The target is a DUF2267 domain-containing protein from Chloroflexota.

Target sequence: MSHEAHTPPQYKMRPPVLHVQVEDSMDIMIVRDTTRRAASLLGFSPAHRAQLATAAATLAELVLKTGEPHTINLNGVLDGIKDGLQISTETPWLQGVSANNVLVALKSKMGDLVDEIVLVQAPAPTIVMIMWIVD

Starting minibinder sequence: SEEEEEDEFVSRAVIFLEALFEDGDDFDDPEGRKILLDLLEQLLKKAPDNKLARFWYDFVKKKIEQ

The predicted pose of the binder on its target:
């Protein structure tokens, strides 16, 4: 089934719930550190913590270039028995742009770092990345 | 104004996409360039007078024609 993935499954949220505002390059390091801490609290391996931190920092670097402040949201998530970390940021300036084409580029850049990448369209365009803890 | 807000949004989207595609070596292939061109075309429909979108559209189109 090859439909547009602009309405991803809604996962149940759990702690941690963290937000990092990105306004300058110093904030990229805060994103990395906060992501490592969130991943540690959830029980991710050190290797996966590093992957998540890289993914979050890369997203933060990309949105920082637009010249506007963005918030990187870091949320624990559940899918049945699996725990995961969700990394997201609102990108309202992507309104009306093909989600599938943007996703191709996002997956090319960061798809090896996380398990899922989606672009949520409502209420506003939001890039969402998720890694799950698997045993 | 709404036109100024739309123009600013298109500029931000162009900057984001340029960074995303240039940093992703996987999009040096012909399919990646076509995808970027389509995205830039969509942005130009939203803001036809956006200079940044026009510049990158022309740039990518030249790359495809080479």
């Amino acid at each position: 089934m090859s439909h547009e993935a602009h309405t991803p499954p809604q996962y149940k949220m759990r702690p941690p719930v963290l937000h990092v505002q990105v306004e300058d390059s110093m904030d990229i390091m805060i994103v990395r550190d906060t992501t490592r801490r969130a991943a540690s609290l959830l029980g991710f391996s050190p290797a996966h913590r590093a992957q998540l931190a890289t993914a979050a920092a890369t997203l933060a670097e990309l949105v920082l270039k637009t010249g506007e402040p963005h918030t990187i949201n870091l949320n624990g998530v559940l899918d049945g028995i699996k725990d995961g970390l969700q990394i997201s940021t609102e990108t309202p300036w992507l309104q009306g742009v093909s989600a599938n084409n943007v996703l191709v580029a996002l997956k090319s850049k960061m798809g090896d770092l996380v398990d899922e990448i989606v672009l949520v369209q409502a209420p506003a365009p939001t890039i969402v990345m998720i890694m799950w803890i698997v045993d | 104004s709404e036109e100024e807000e739309e123009d600013e949004f298109v500029s931000r989207a162009v900057i984001f996409l340029e960074a995303l595609f240039e940093d992703g070596d996987d999009f040096d292939d012909p399919e990646g360039r076509k995808i970027l061109l389509d995205l830039l075309e969509q942005l130009l429909k939203k803001a036809p007078d956006n200079k940044l979108a026009r510049f990158w559209y022309d740039f990518v189109k030249k790359k495809i024609e080479q």

All structures and binding effects are computed predictions, not measurements.

The first design makes the binder changes F21Y, D23Q, D26H and F27Q, and predicted binding weakens relative to the starting sequence, which remains the current lead. Q23 gives up a salt bridge with target K65 for a backbone hydrogen bond to target K109, while H26 rests against target S108 without the former hydrogen bond. The lost charge pair may contribute, although no change is tested alone.

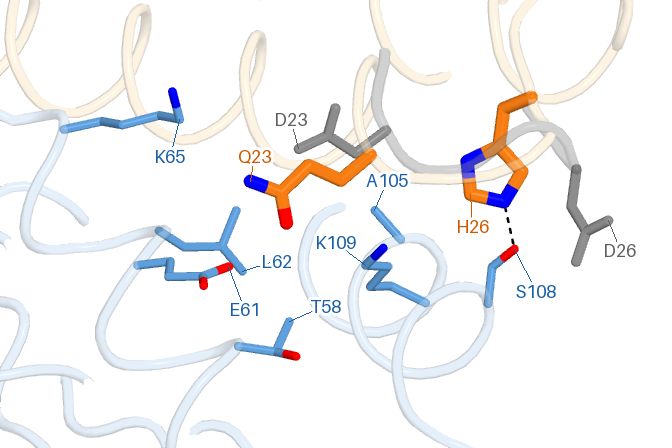
D23Q and D26H near target K65, S108 and K109, with old side chains in gray, new ones in orange and target residues in blue. Only one of the repeated predictions is pictured each time, with dashes for its possible hydrogen bonds; only those that persist from model to model count as bonds in the text.

If F16W and L43M are applied, binding is predicted to drop sharply. F16, in binder helix 1, sits in a hydrophobic pocket formed by target L62, V63, W93 and I127. Tryptophan reaches further, to target T66, L94, V102 and L106, while M43 in helix 2 keeps the contact with target V97. Binder I15 loses touch with target K65, suggesting that the larger ring disturbs how the helix sits.

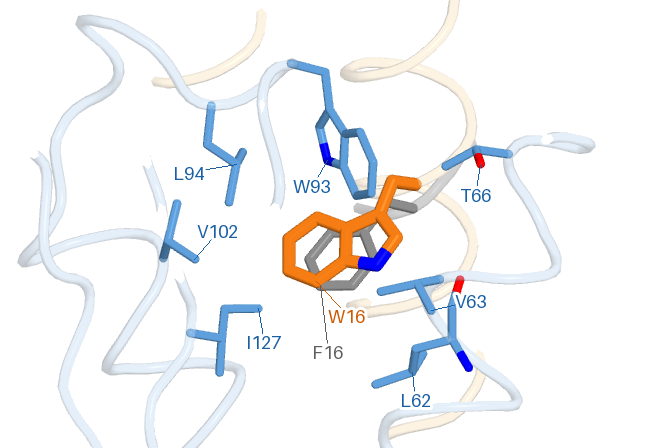
F16W among target L62, V63, W93 and I127.

With F9Q, A19S, F27Y and Q42D, the binder is expected to rank alongside the current lead, which is retained. In helix 1, Q9 keeps target W93 but loses target P92, and S19 only grazes target K65. In helix 2, D42 preserves the hydrogen bond to the backbone of target S98, which may explain why a shorter polar side chain is tolerated.

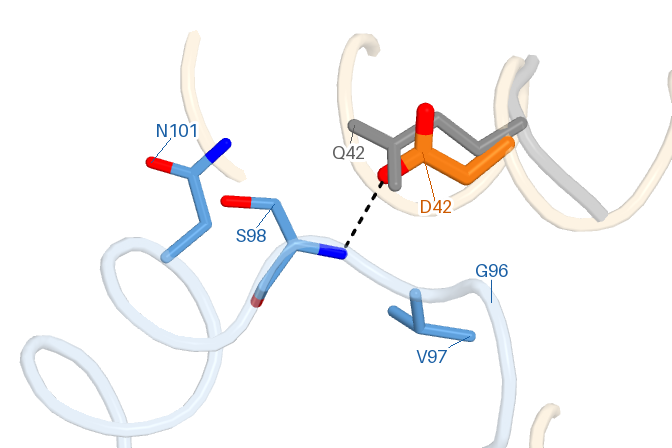
Q42D beside target V97 and S98.

For L20F, D26H, F27M and D38H, predicted binding is much weaker than for the current lead. L20 in helix 1 lies between target L62, A105, L106 and K109. Phenylalanine loses target L62, and binder A19, F21 and L43 also lose their contacts, so the rigid ring may fit less well than leucine. H38 also drops the hydrogen bond to target N101.

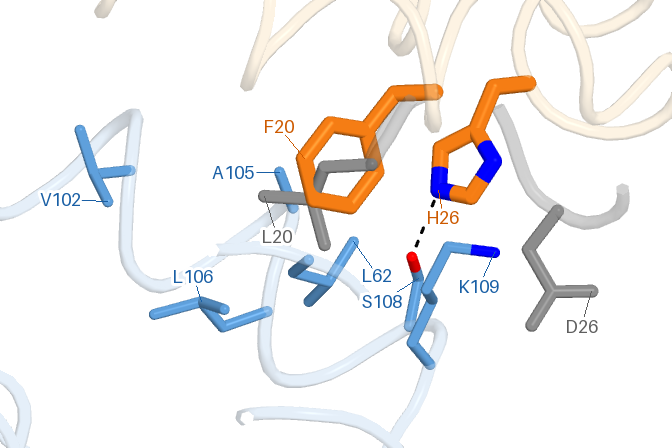
L20F and D26H near target L62, A105, L106 and S108.

If I15Q and F16W are introduced, modelled binding goes down. Q15 in helix 1 only brushes target K65, against which isoleucine rested, and W16 again spreads across more of the pocket. Both tryptophan designs fare worse, which suggests that broader contact need not mean a better fit, though neither isolates the change.

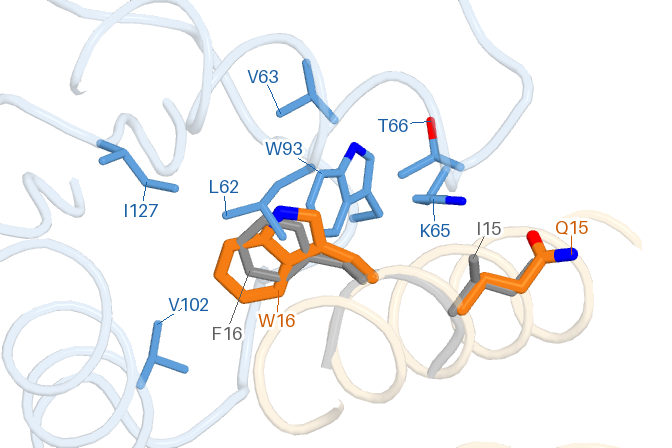
F16W and I15Q near target L62, K65, T66 and W93.

With A19E, D26S, F27M and L43Y, the binder is predicted to rank below the current lead. E19 lies against target K65 without forming a salt bridge, and S26 in the loop loses the hydrogen bond to target S108. Y43 adds a hydrogen bond to the backbone of target W93. These mixed gains and losses do not clearly explain the decline.

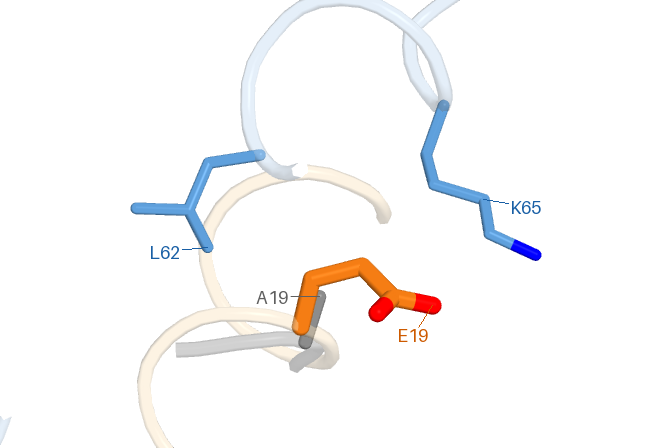
A19E beside target L62 and K65.

For F27V and L39A, computed binding is greatly weakened relative to the current lead. L39 in helix 2 leans on target N101, which alanine scarcely reaches, so the truncation probably leaves a gap. Loop position 27 makes no lasting target contact with either side chain, but an effect on the binder's own fold cannot be excluded.

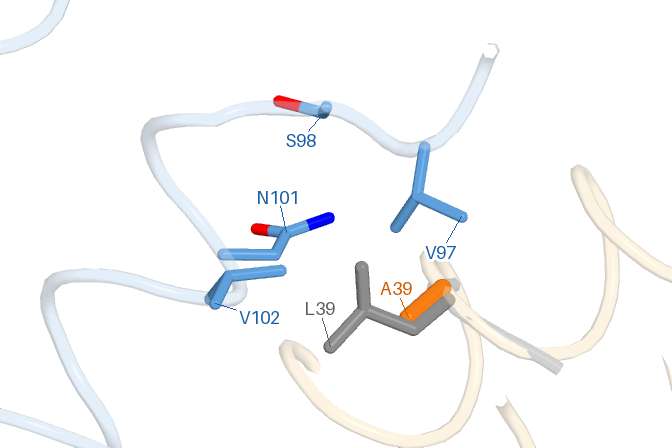
L39A near target V97, S98, N101 and V102.

If F16I and L20W are applied, binding is expected to fall steeply. The binder can no longer be placed reliably on the target, so its new contacts cannot be interpreted. F16 and L20 both normally touch target L62, and shrinking one while enlarging the other plausibly spoils their joint hydrophobic fit.

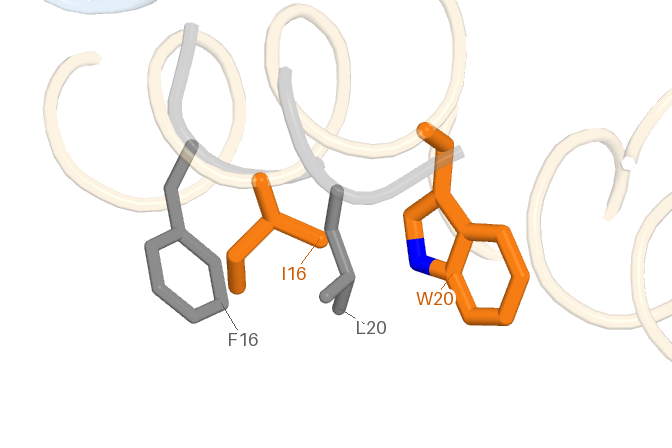
F16I and L20W, with the old binder laid onto the new pose and no target residue near enough to draw.

With D23T, D26E, I35S and L39V, the binder ranks below the current lead in the predictions. The salt bridge to target K65 and the hydrogen bond to target S108 both disappear. In helix 2, S35 gains a hydrogen bond to target N101 as binder D38 loses its own, but it no longer reaches target V104. V39 still meets target N101 and adds target V97. The lost polar links and the smaller side chains could each contribute.

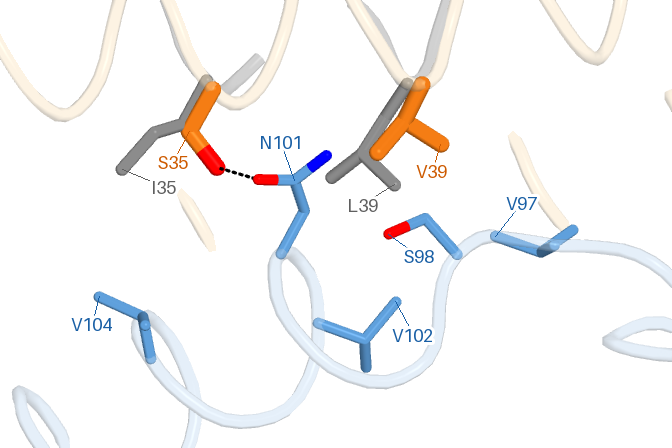
L39V and I35S near target V97, N101 and V104.

For F27N and L43F, predicted binding is far weaker than for the current lead. F43 touches target V97 as leucine did, and position 27 stays clear of the target, so the contacts do not explain the loss. Crowding by the ring and an altered binder loop are both possible.

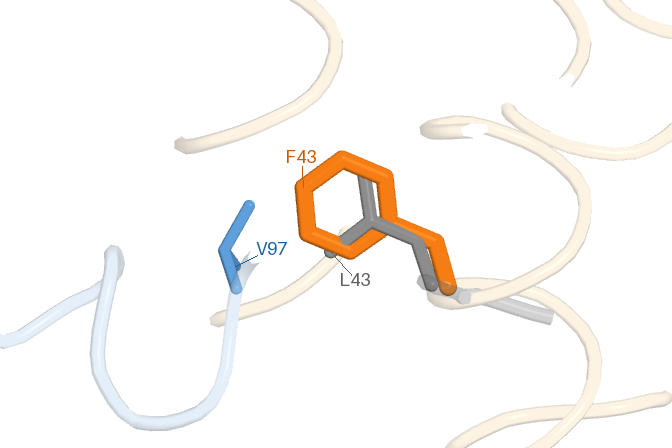
L43F beside target V97.

If E8K and I15P are applied, binding is predicted to go up, and this design becomes the current lead. Both changes lie in helix 1, where P15 keeps the contact with target K65 and K8, like E8, has no consistent partner. Binder L39 gains target V102, while binder I35 and L43 lose target V104 and V97, respectively. Proline may adjust the path of the helix, or the charge reversal may suit the acidic target E68, but the two effects cannot be separated.

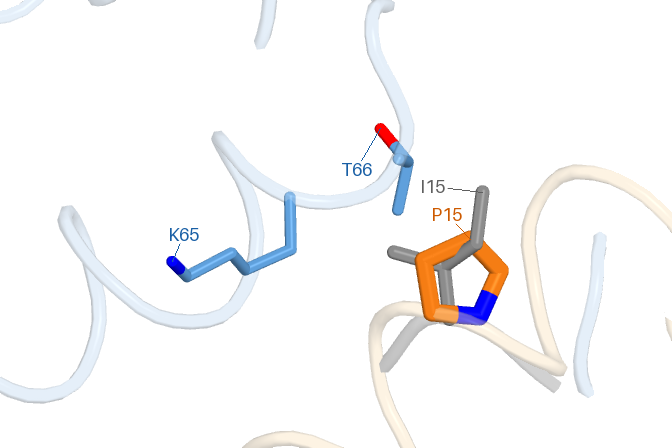
I15P beside target K65 and T66.

With F21H, I35H, Q42R and K46H, the binder is expected to rank far below the current lead. It adopts a different pose, in which H35 meets target I28, M29 and E61, and R42 forms a salt bridge with target D24. H21 loses target A105, and the hydrogen bonds from positions 42 and 46 to the backbone of target S98 and Q95 are gone. The new contacts apparently do not make up for those abandoned.

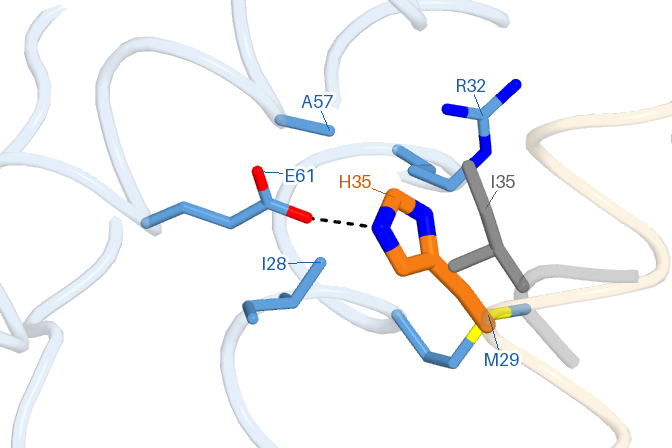
I35H near target I28, M29 and E61, with the old binder laid onto the new pose.

For Q42I and K46N, modelled binding is much weakened relative to the current lead, and no dependable binding geometry emerges. Isoleucine's side chain cannot hydrogen-bond to the backbone of target S98, and asparagine may be too short to reach that of target Q95. This suggests that these bonds help hold helix 2 against the target loop.

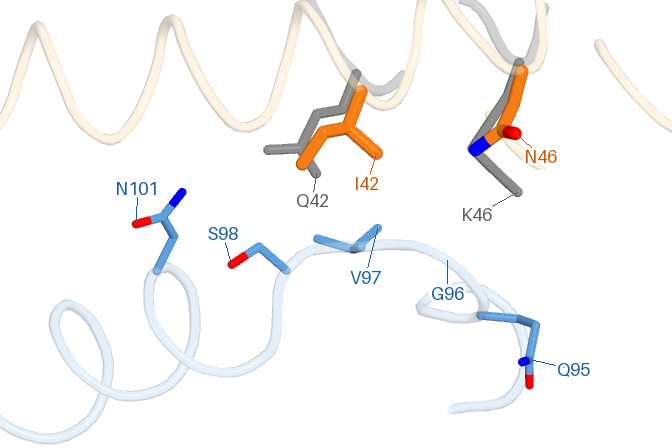
Q42I and K46N near target Q95, V97 and S98.

If F16T and L20F are introduced, predicted binding drops markedly, and the binder's placement is again uncertain. The small, polar threonine is unlikely to fill the hydrophobic pocket that F16 occupies. L20F has also appeared in an earlier large loss, so either change may be responsible.

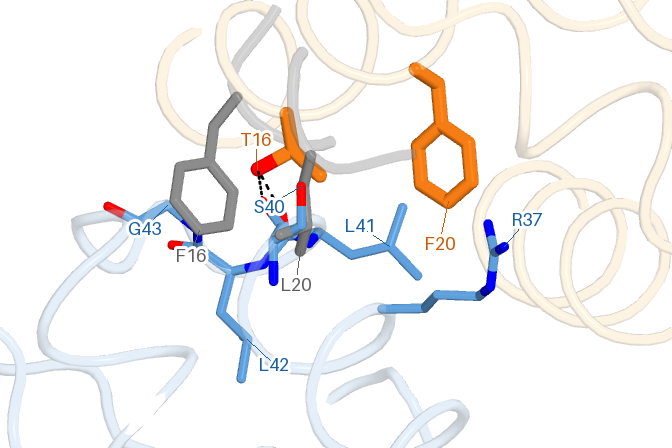
F16T and L20F near target R37, S40 and L41, with the old binder laid onto the new pose.

With R12P, E22K, L37K and F55K, the binder is predicted to rank below the current lead. P12 in helix 1 stays against target T66, E68 and W93, but nothing replaces arginine's salt bridge to target E68. Binder F16 loses target V63, and binder D38 loses its hydrogen bond to target N101. The new lysines have little or no target contact, though replacing the hydrophobic L37 and F55 might destabilize the binder itself.

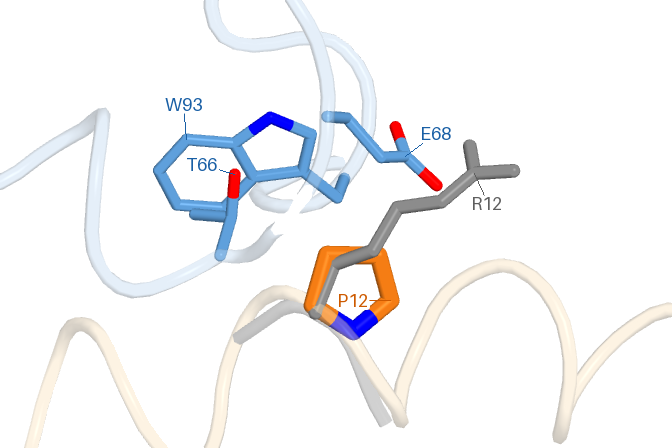
R12P beside target T66, E68 and W93.

For R12M, D26L, I35M and D38E, predicted binding improves, and this design becomes the current lead. M12 keeps the contacts with target T66, E68 and W93, while binder K8 takes over the salt bridge to target E68. L26 brings the loop against target A105. M35 reaches target V104 and makes a backbone hydrogen bond to target N101, with which E38 also retains a hydrogen bond. Binder L39 extends to target V97 and S98. The gain plausibly comes from adding nonpolar contact while preserving polar links, although no single change can be credited.

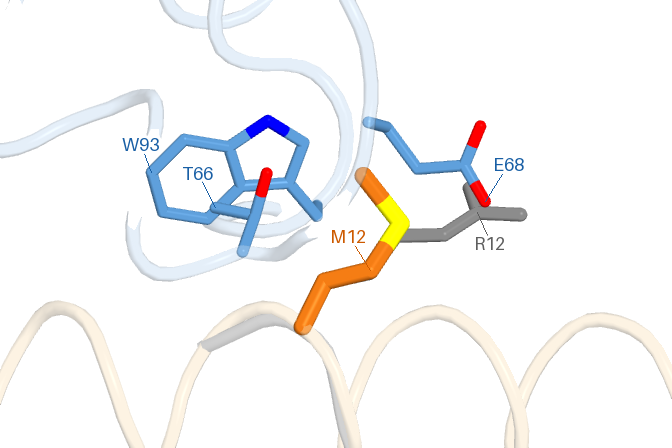
R12M beside target T66, E68 and W93.

If G24A and K46Q are applied, binding is expected to stay flat, and the changes are not kept. A24, at the end of helix 1, settles against target S108 and K109 and adds a backbone hydrogen bond to the former. Binder D23 loses its salt bridge, which in the current lead is with target K109, perhaps offsetting that gain. Q46 preserves the hydrogen bond to the backbone of target Q95, so a positive charge seems unnecessary there.

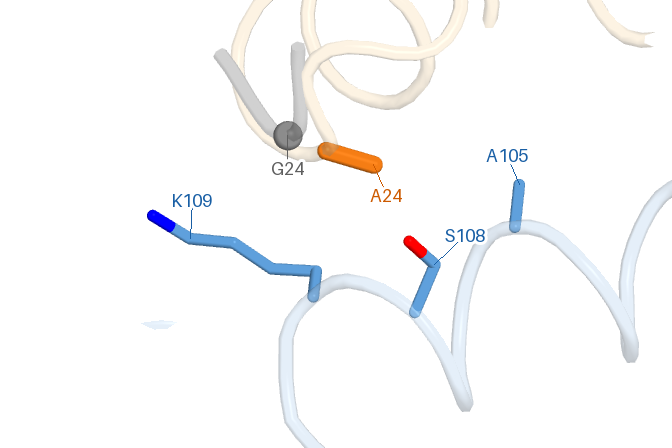
G24A near target A105, S108 and K109.

With M12E, L26F, E38D and L39I, the binder's computed rank is below that of the current lead. E12 places a negative charge close to target E68, where repulsion is likely. D38 loses the hydrogen bond to target N101, and I39 loses target S98 and V102. F26 adds a contact with target S108, apparently too little to compensate.

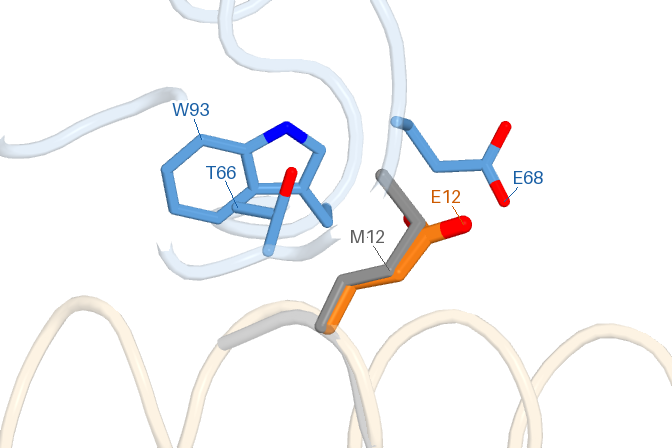
M12E beside target T66, E68 and W93.

For F9Q and E65A, predicted binding is essentially unchanged, and the current lead stands. Q9 again keeps target W93 and loses target P92, suggesting that the latter contact is dispensable. Binder position 65, in helix 3, does not engage the target. Binder D23 loses its salt bridge to target K109 at no evident net cost.

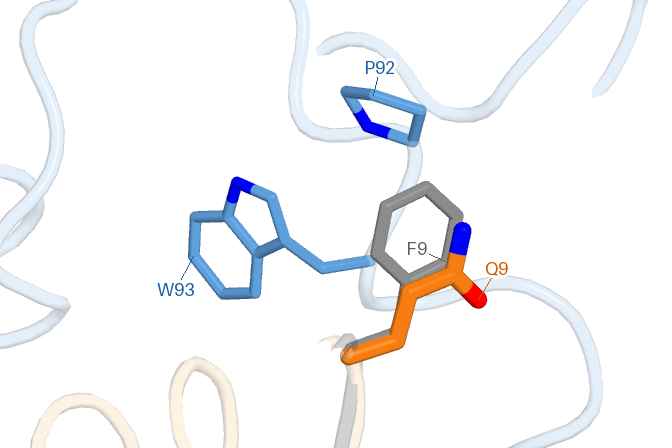
F9Q beside target P92 and W93.

The best design overall carries E8K, R12M, I15P, D26L, I35M and D38E. It is predicted to bind far better than the starting binder, and its interface is modelled with confidence.

Final sequence: SEEEEEDKFVSMAVPFLEALFEDGDLFDDPEGRKMLLELLEQLLKKAPDNKLARFWYDFVKKKIEQ

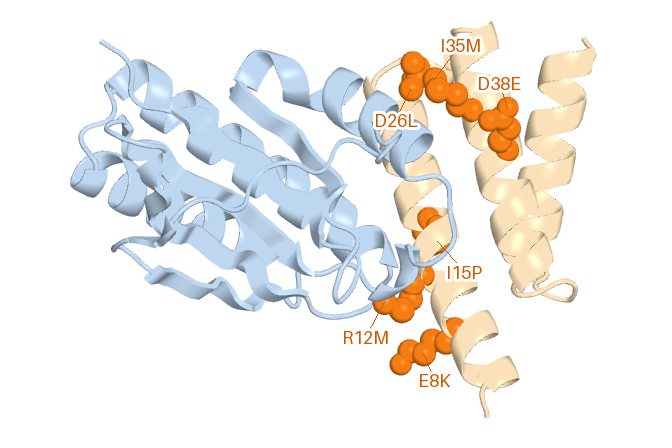
The final complex, with the target in pale blue, the binder in pale orange and the side chains that differ from the start as orange spheres.

Because every design combines several changes, preferences at individual positions remain inferences. The predictions favor a closely fitted hydrophobic center on helix 1, with F16 in the pocket of target L62, V63, W93, L94 and I127, and L20 against target L62, A105, L106 and K109. Around it, they favor nonpolar side chains: M12 by target W93, P15 by target K65, L26 on target A105, M35 by target V104, L39 across target V97 to V102, and L43 on target V97.

They also favor polar partners at the edges, with K8 pairing with target E68, E38 bonding to target N101, and an acidic D23 near target K65 and K109. Binder positions 42 and 46 appear to need side chains that can hydrogen-bond to the backbone of target S98 and Q95. Glutamine or aspartate serves at 42, and lysine or glutamine at 46, while position 9 accepts either phenylalanine or glutamine.

The predictions disfavor resizing F16, placing aromatic rings at binder positions 20 or 43, shortening L39, putting a negative charge at position 12, and removing the hydrogen bonds from positions 42 and 46 together. Extra contacts alone are not a reliable sign of better predicted binding.